The target was a putative zinc ribbon domain-containing protein from Chitinophagaceae: MKNRQLCQSCSMPIEDPVLRGTQKDGSKSSEYCKYCYQDGAFVDPALTLDEMRSIVIRKMEENKIPEDIIEVAVSSLPHLKRWNQASLKR

The starting binder, a nanobody numbered sequentially along its chain, was: EVQLVESGGGLVQPGRSLTLSCAASGFINDNIVNGWYRQAPGKQRELVAAIFDDAQHQADSVKGRFTISRDNAKNSIYLQMNSLRPEDTALYYCARFGLPGKKLDDVWGQGTQVTVSS

Computed backbone of the complex, before any changes:
């Protein structure tokens, strides 16, 4: 079954608790990785989806990944909870 | 730590086929970009094929002859190489790249040699 947990900000797998971010009380986040989320807040709270897209594009271009693959990868970002806002909140 | 181990290289005659395998100790899934690269002597490393989710890309020089695939259950990426030519001779590398800008998920294999010669 594909119930793997992904960081809802950057898509990084977080099944390993070492990679998980932290809530305000120090407990591990189930939704975000340690590079995106610490102490109950995003590490870069002003980061926009457009800026995240640009970061991903630059990284992929540096590794010579072709534009058609980059476009699909970047298109996966808006479906993450951080970027797909209140529709995922409870 | 994630490691990638390539296998399947060797010496083959032109026109023959080889399948390269890339076994990962960590995750190979739909949300990671996986690629095969090659480097021939005296040349720069070049992308051969890439896969993300259901999207695939093969370089123009190998299009129609090489196919990348992913098997998440076996935690492996494959490169099927058909109709091999002497100019396909190179050291072939498997790589994976996470989507975040950090290099934490960027892993390269050690390479497997493919030699196409009469």
């Amino acid at each position: 079954m594909k119930n793997r947990q992904l960081c809802q900000s950057c898509s990084m797998p977080i099944e390993d608790p070492v990679l998980r971010g932290t809530q305000k009380d120090g407990s591990k986040s189930s939704e975000y990785c340690k590079y995106c989320y610490q102490d109950g807040a995003f590490v870069d709270p002003a980061l926009t989806l457009d800026e995240m897209r640009s970061i991903v594009i630059r990284k992929m271009e540096e590794n010579k990944i072709p534009e058609d693959i980059i476009e699909v990868a970047v298109s996966s970002l808006p479906h993450l909870k951080r970027w797909n806002q209140a529709s995922l909140k409870r | 730590e994630v490691q990638l181990v390539e296998s399947g290289g060797g010496l083959v005659q032109p026109g023959r086929s080889l399948t390269l395998s890339c076994a990962a100790s960590g995750f190979i899934n739909d949300n990671i970009v996986n690629g095969w690269y090659r480097q021939a002597p005296g040349k720069q490393r070049e992308l051969v094929a890439a896969i993300f989710d259901d999207a695939q890309h093969q370089a123009d020089s190998v299009k129609g002859r090489f196919t990348i695939s992913r098997d998440n259950a076996k935690n492996s990426i494959y490169l099927q190489m058909n109709s091999l030519r002497p100019e396909d001779t190179a050291l072939y590398y498997c790589a994976r790249f996470g989507l975040p800008g950090k290099k934490l998920d960027d892993v390269w294999g050690q390479g497997t040699q493919v030699t196409v010669s009469s």

Every structure and outcome here was computed, and none was measured in a lab.

The first variant changed H to Y at position 57, L to I at 99 and D to L at 105. H57 had touched target P66, D68 and I69, hydrogen bonding to D68; L99 had met target V56 and A73; D105 had grazed target M12 and P13. These edits were expected to lower affinity sharply. No reliable pose emerged to explain why, and the starting design remained the baseline.

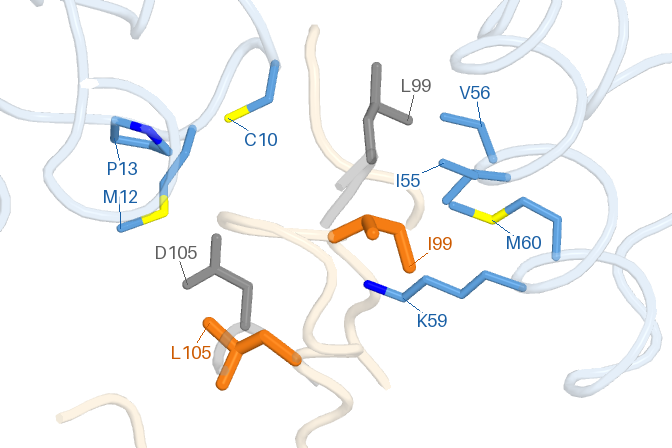
The edits at 99 and 105 are overlaid on the earlier pose near target M12 and V56, with old side chains gray, new ones orange and target residues blue. Throughout, dashed lines are the polar contacts of just the one model drawn; the text goes by what most predictions agree on, which may be fewer bonds.

Next came V to I at position 33, A to L at 55 and H to Y at 57. V33 had rested against target M60, I65 and I69, and A55 against target V72. In the prediction, this binder fell far short of the baseline. Its pose was also unresolved, making the shared tyrosine a suspect.

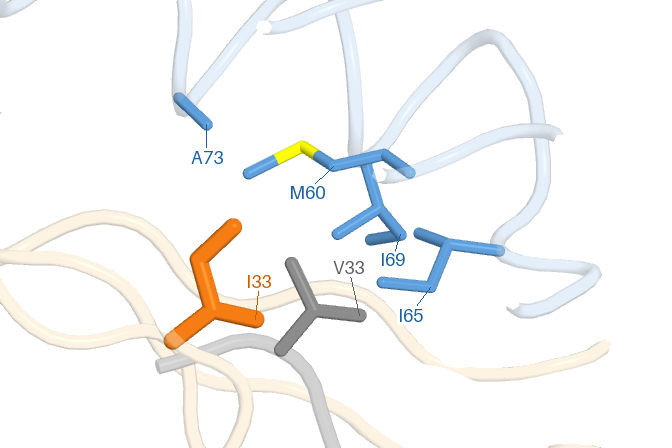
V to I at position 33 is shown with target M60, I65 and I69.

N to Y at position 31 altered a CDR1 residue touching target L6. This variant ranked below the baseline for predicted binding. The tyrosine only brushed target S11 and P13, and binder G98 lost its backbone hydrogen bond to target K59, so the ring may have fitted poorly in this setting.

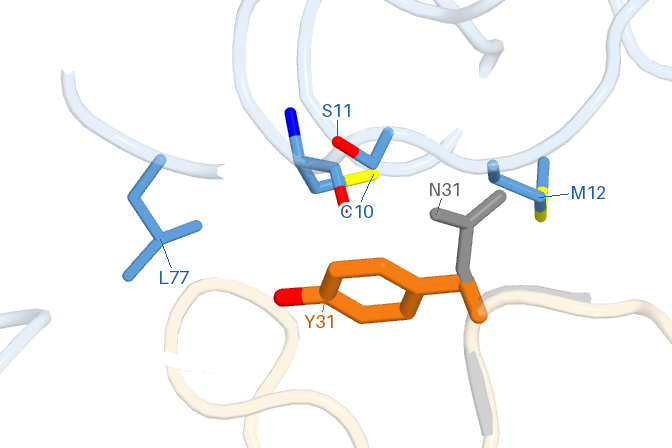
N to Y at position 31 appears in the new pose near target S11 and M12.

P to S at position 100 changed a CDR3 residue lying against target C10. For predicted binding it was beneficial, and it entered the baseline. Serine kept that contact, while binder D105 gained a salt bridge to target K59 and L99 left target V56. Removing proline's constraint perhaps let the loop settle differently.

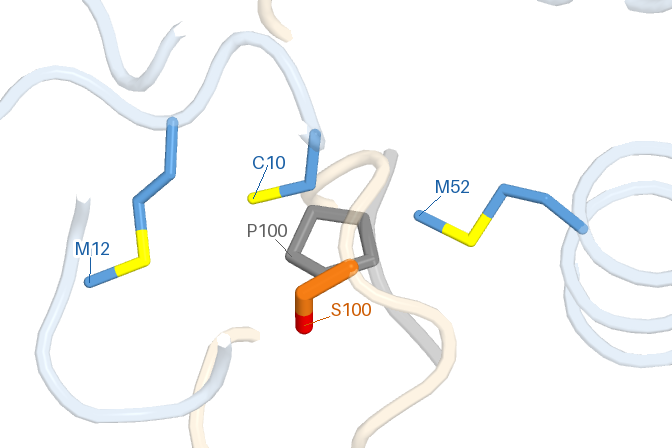
P to S at position 100 is shown beside target C10, M12 and M52.

Another variant combined F to L at position 27, N to Q at 31 and F to W at 97. On the target, F27 had touched P13 and E15, N31 had touched L6, and F97 had met M60, N63 and I65. Affinity was expected to drop steeply. The pose moved, and binder positions 33 and 97 both lost target M60, possibly because tryptophan was too bulky.

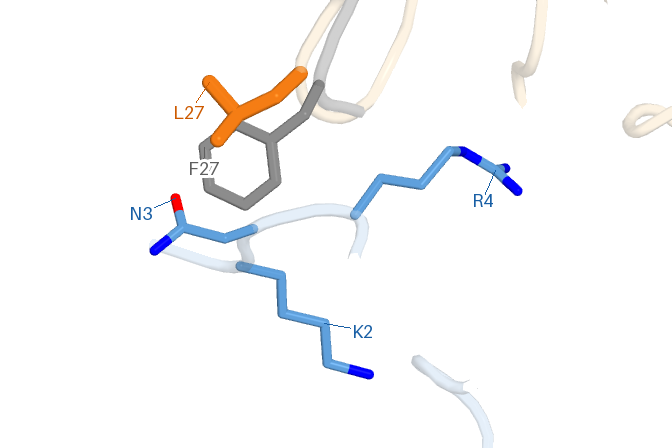
F to L at position 27 appears in the new pose near target K2, N3 and R4.

N to Y at position 31 returned, with G to T at 98 and K to H at 102. N31 had contacted target L6, both CDR3 backbones had hydrogen bonded to target K59, and K102 had touched target Y35. The modelled binder appeared to outbind the baseline, and replaced it. Y31 now reached target L6, S76 and H79, with a backbone hydrogen bond to S11. T98 kept its bond and added target M12, while L99 bonded backbone to backbone with target C10. Since the tyrosine had hurt earlier, its value probably depended on the surrounding residues.

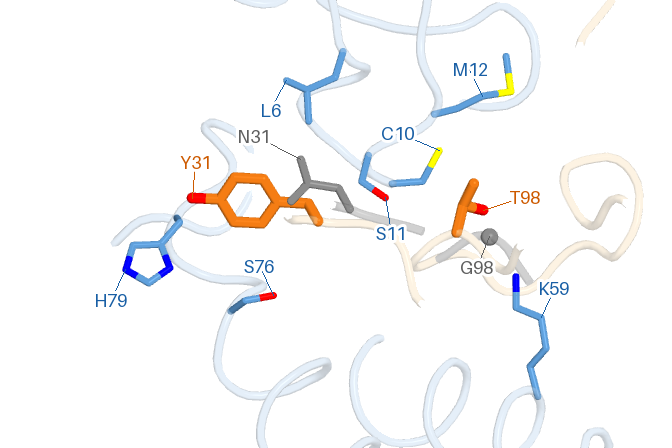
N to Y at position 31 and G to T at 98 are shown with target L6, M12 and K59.

Then came N to S at position 29, G to P at 101 and D to L at 105. N29 had hydrogen bonded to the target's S11 backbone, G101 had grazed target I55, and D105 had touched target M12. Predicted binding ranked about level with the baseline, which stayed. P101 met target M52 and I55, and L105 added target Y35, but lost hydrogen bonds to target S11 may have offset those gains.

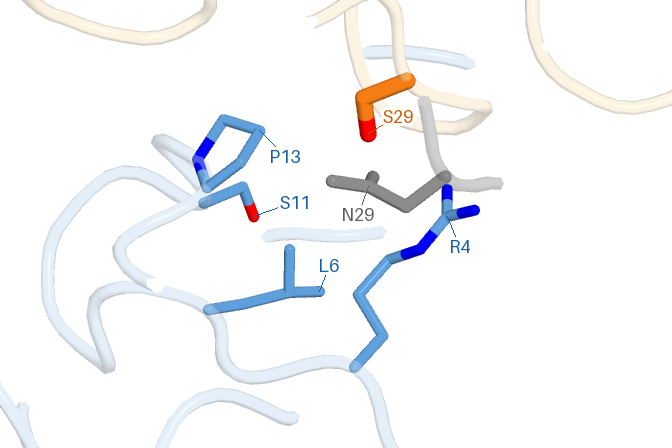
N to S at position 29 is shown near target S11 and P13.

H to G at position 102, D to P at 105 and D to E at 106 replaced residues contacting target Y35, M12 and K59 respectively, the last through a salt bridge. For computed binding, the set was highly detrimental. Those contacts faded, and T98 lost target M12 and K59, suggesting a disturbed CDR3 shape.

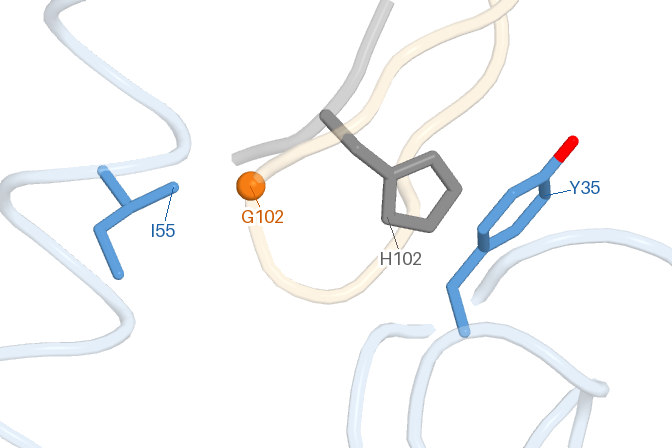
H to G at position 102 is shown with target Y35 and I55.

G to P at position 101 and D to L at 105 were retried with K to G at 103, where lysine had formed a salt bridge with target E62. The edits were expected to raise affinity, and all were kept. In a shifted pose, P101 lay against target C10, Y35 and C36, L105 against target M12 and Y35, and L99 reached target M60. G103 made little contact, but its flexibility may have helped seat these nonpolar neighbours.

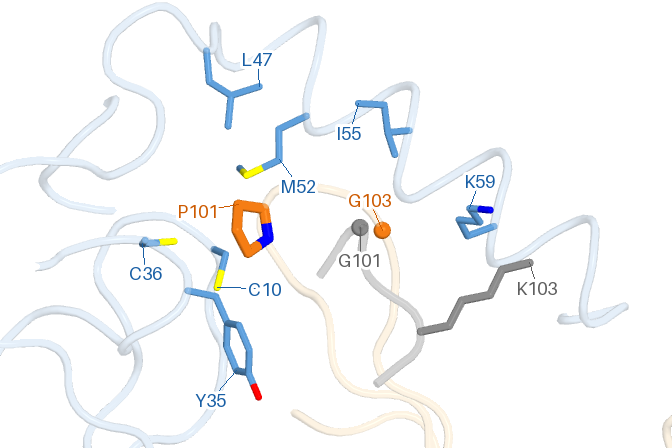
G to P at position 101 and K to G at 103 appear in the new pose near target C10, Y35 and K59.

V to I at position 33 was then tested alone, where valine touched target I65 and I69. The binder appeared to match the baseline in predicted affinity, so valine stayed. Isoleucine added target M60 and A73, but L99 lost M60, perhaps an even trade.

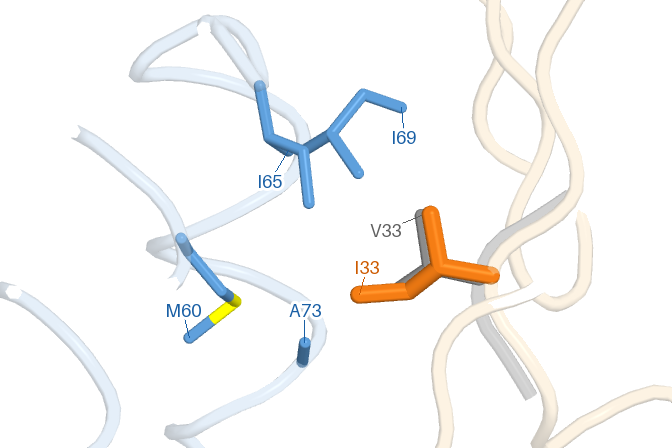
V to I at position 33 is shown among target M60, I65, I69 and A73.

The following variant carried F to R at position 27, Y to E at 31 and V to L at 33. F27 had contacted target E15 and D16, Y31 target L6, and V33 target I65 and I69. It ranked far below the baseline for predicted binding. Most of those contacts survived, but N29 lost target P13 and T98 lost target M12. Placing a charge beside nonpolar L6 may have contributed.

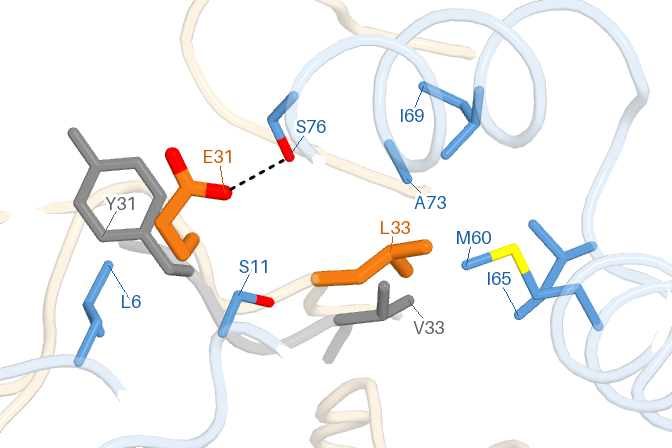
Y to E at position 31 and V to L at 33 are shown with target L6, I65 and I69.

Y to D at position 31 came with S to G at 100 and L to W at 104. Y31 had touched target L6, S100 had skimmed the surface around target C10, and L104 had leaned on target K59 and M60. The combination was strongly detrimental to predicted binding. W104 added target V56, but the pose shifted, D31 scarcely reached L6, and binder N29 and I32 left target P13. Either added charge or added bulk could have dislodged CDR1.

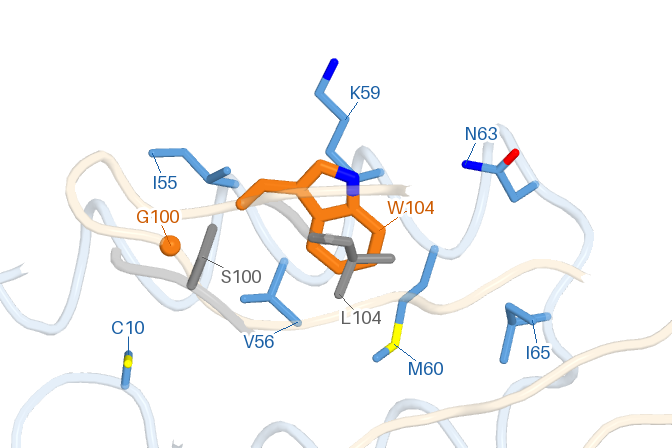
L to W at position 104 and S to G at 100 are shown near target C10, V56 and M60.

Next were N to S at position 29, N to H at 34 and F to Y at 52. N29 had touched target P13 and hydrogen bonded to E15, N34 had no stable partner, and F52 had covered target V72 and A73. Affinity was expected to rise, and this became the baseline. S29 and Y52 kept the same packing and H34 remained unengaged, so the contacts did not explain the gain.

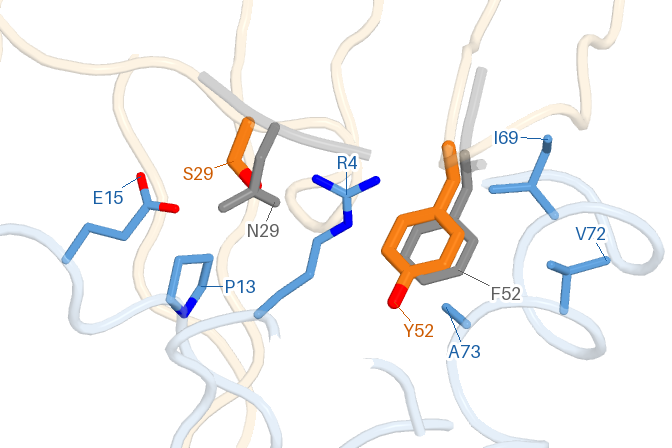
F to Y at position 52 and N to S at 29 are shown with target P13, V72 and A73.

S to L at position 29, H to Y at 57 and G to H at 103 followed. S29 had touched target P13, H57 had held target P66, D68 and I69, and G103 had grazed the target helix around V56. In the prediction, this binder badly underperformed the baseline. The pose moved, L29 and H103 found no lasting contact, and Y57 retained only P66. Losing the hydrogen bond to D68 plausibly contributed.

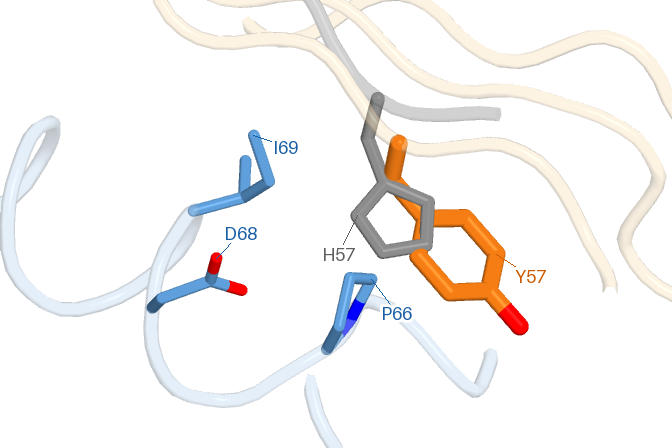
H to Y at position 57 is shown beside target P66, D68 and I69.

H to Y at position 57 was also combined with L to P at 99 and D to E at 106. L99 had nestled among target V56, M60, A73 and L77, while D106 no longer had a steady partner. The variant ranked far below the baseline for predicted binding. Y57 kept only target P66 and P99 only target V56, losses that probably outweighed E106's new hydrogen bond to target N63.

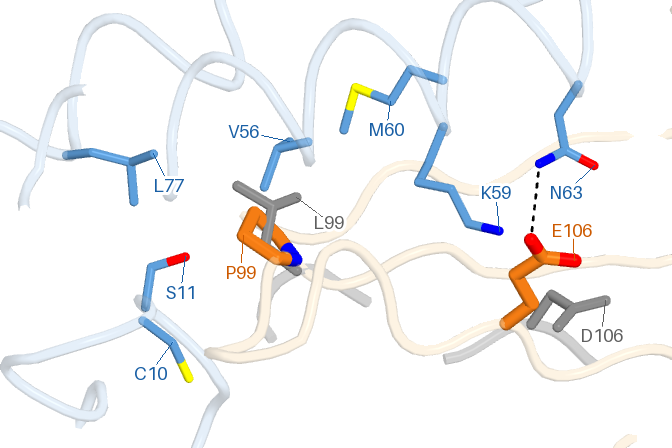
L to P at position 99 and D to E at 106 are shown with target V56, M60 and N63.

S to L at position 29 was tried alone, replacing the serine against target P13. It was severely detrimental to predicted binding. Leucine made no consistent contact, and binder I28 met P13 instead, suggesting that this spot suited a smaller, polar residue.

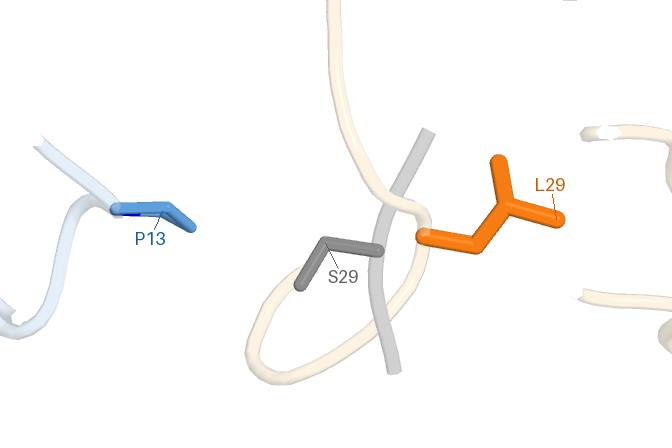
S to L at position 29 is shown near target P13.

The best design, predicted to bind far better than the start, therefore carried S29, Y31, H34, Y52, T98, S100, P101, H102, G103 and L105: EVQLVESGGGLVQPGRSLTLSCAASGFISDYIVHGWYRQAPGKQRELVAAIYDDAQHQADSVKGRFTISRDNAKNSIYLQMNSLRPEDTALYYCARFTLSPHGLLDVWGQGTQVTVSS

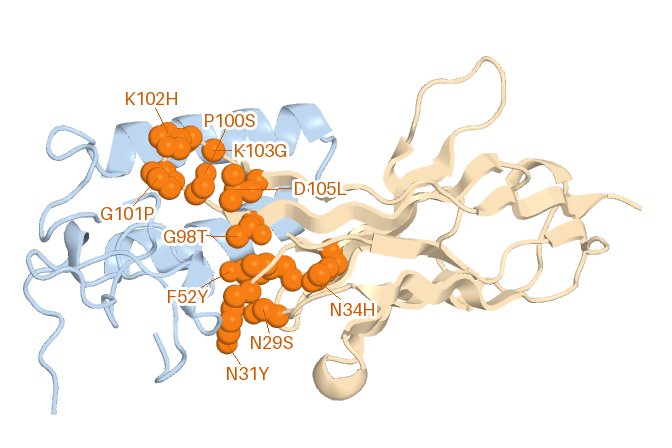
The final complex shows the target in pale blue and the binder in pale orange, with side chains changed from the start as orange spheres.

Overall, the predictions favored a largely nonpolar interface. On the target's helices, binder L99 covered V56, M60, A73 and L77, L104 met K59 and M60, and aromatic Y52 met V72 and A73. On the target's loops, binder P101, T98 and L105 shared the patch of C10, M12, Y35 and C36, while V33 and F97 held I65 and Y31 touched L6. Hydrogen bonds ran from binder H57 to target D68 and from framework Y37 to the target's N63 backbone.

Single edits favored serine over proline at binder position 100 and serine over leucine at 29, with valine or isoleucine acceptable at 33. The predictions disfavored tyrosine at 57, acidic residues at 31, tryptophan at 97 or 104, and proline at 99 or 105, although each of those was seen only alongside other edits.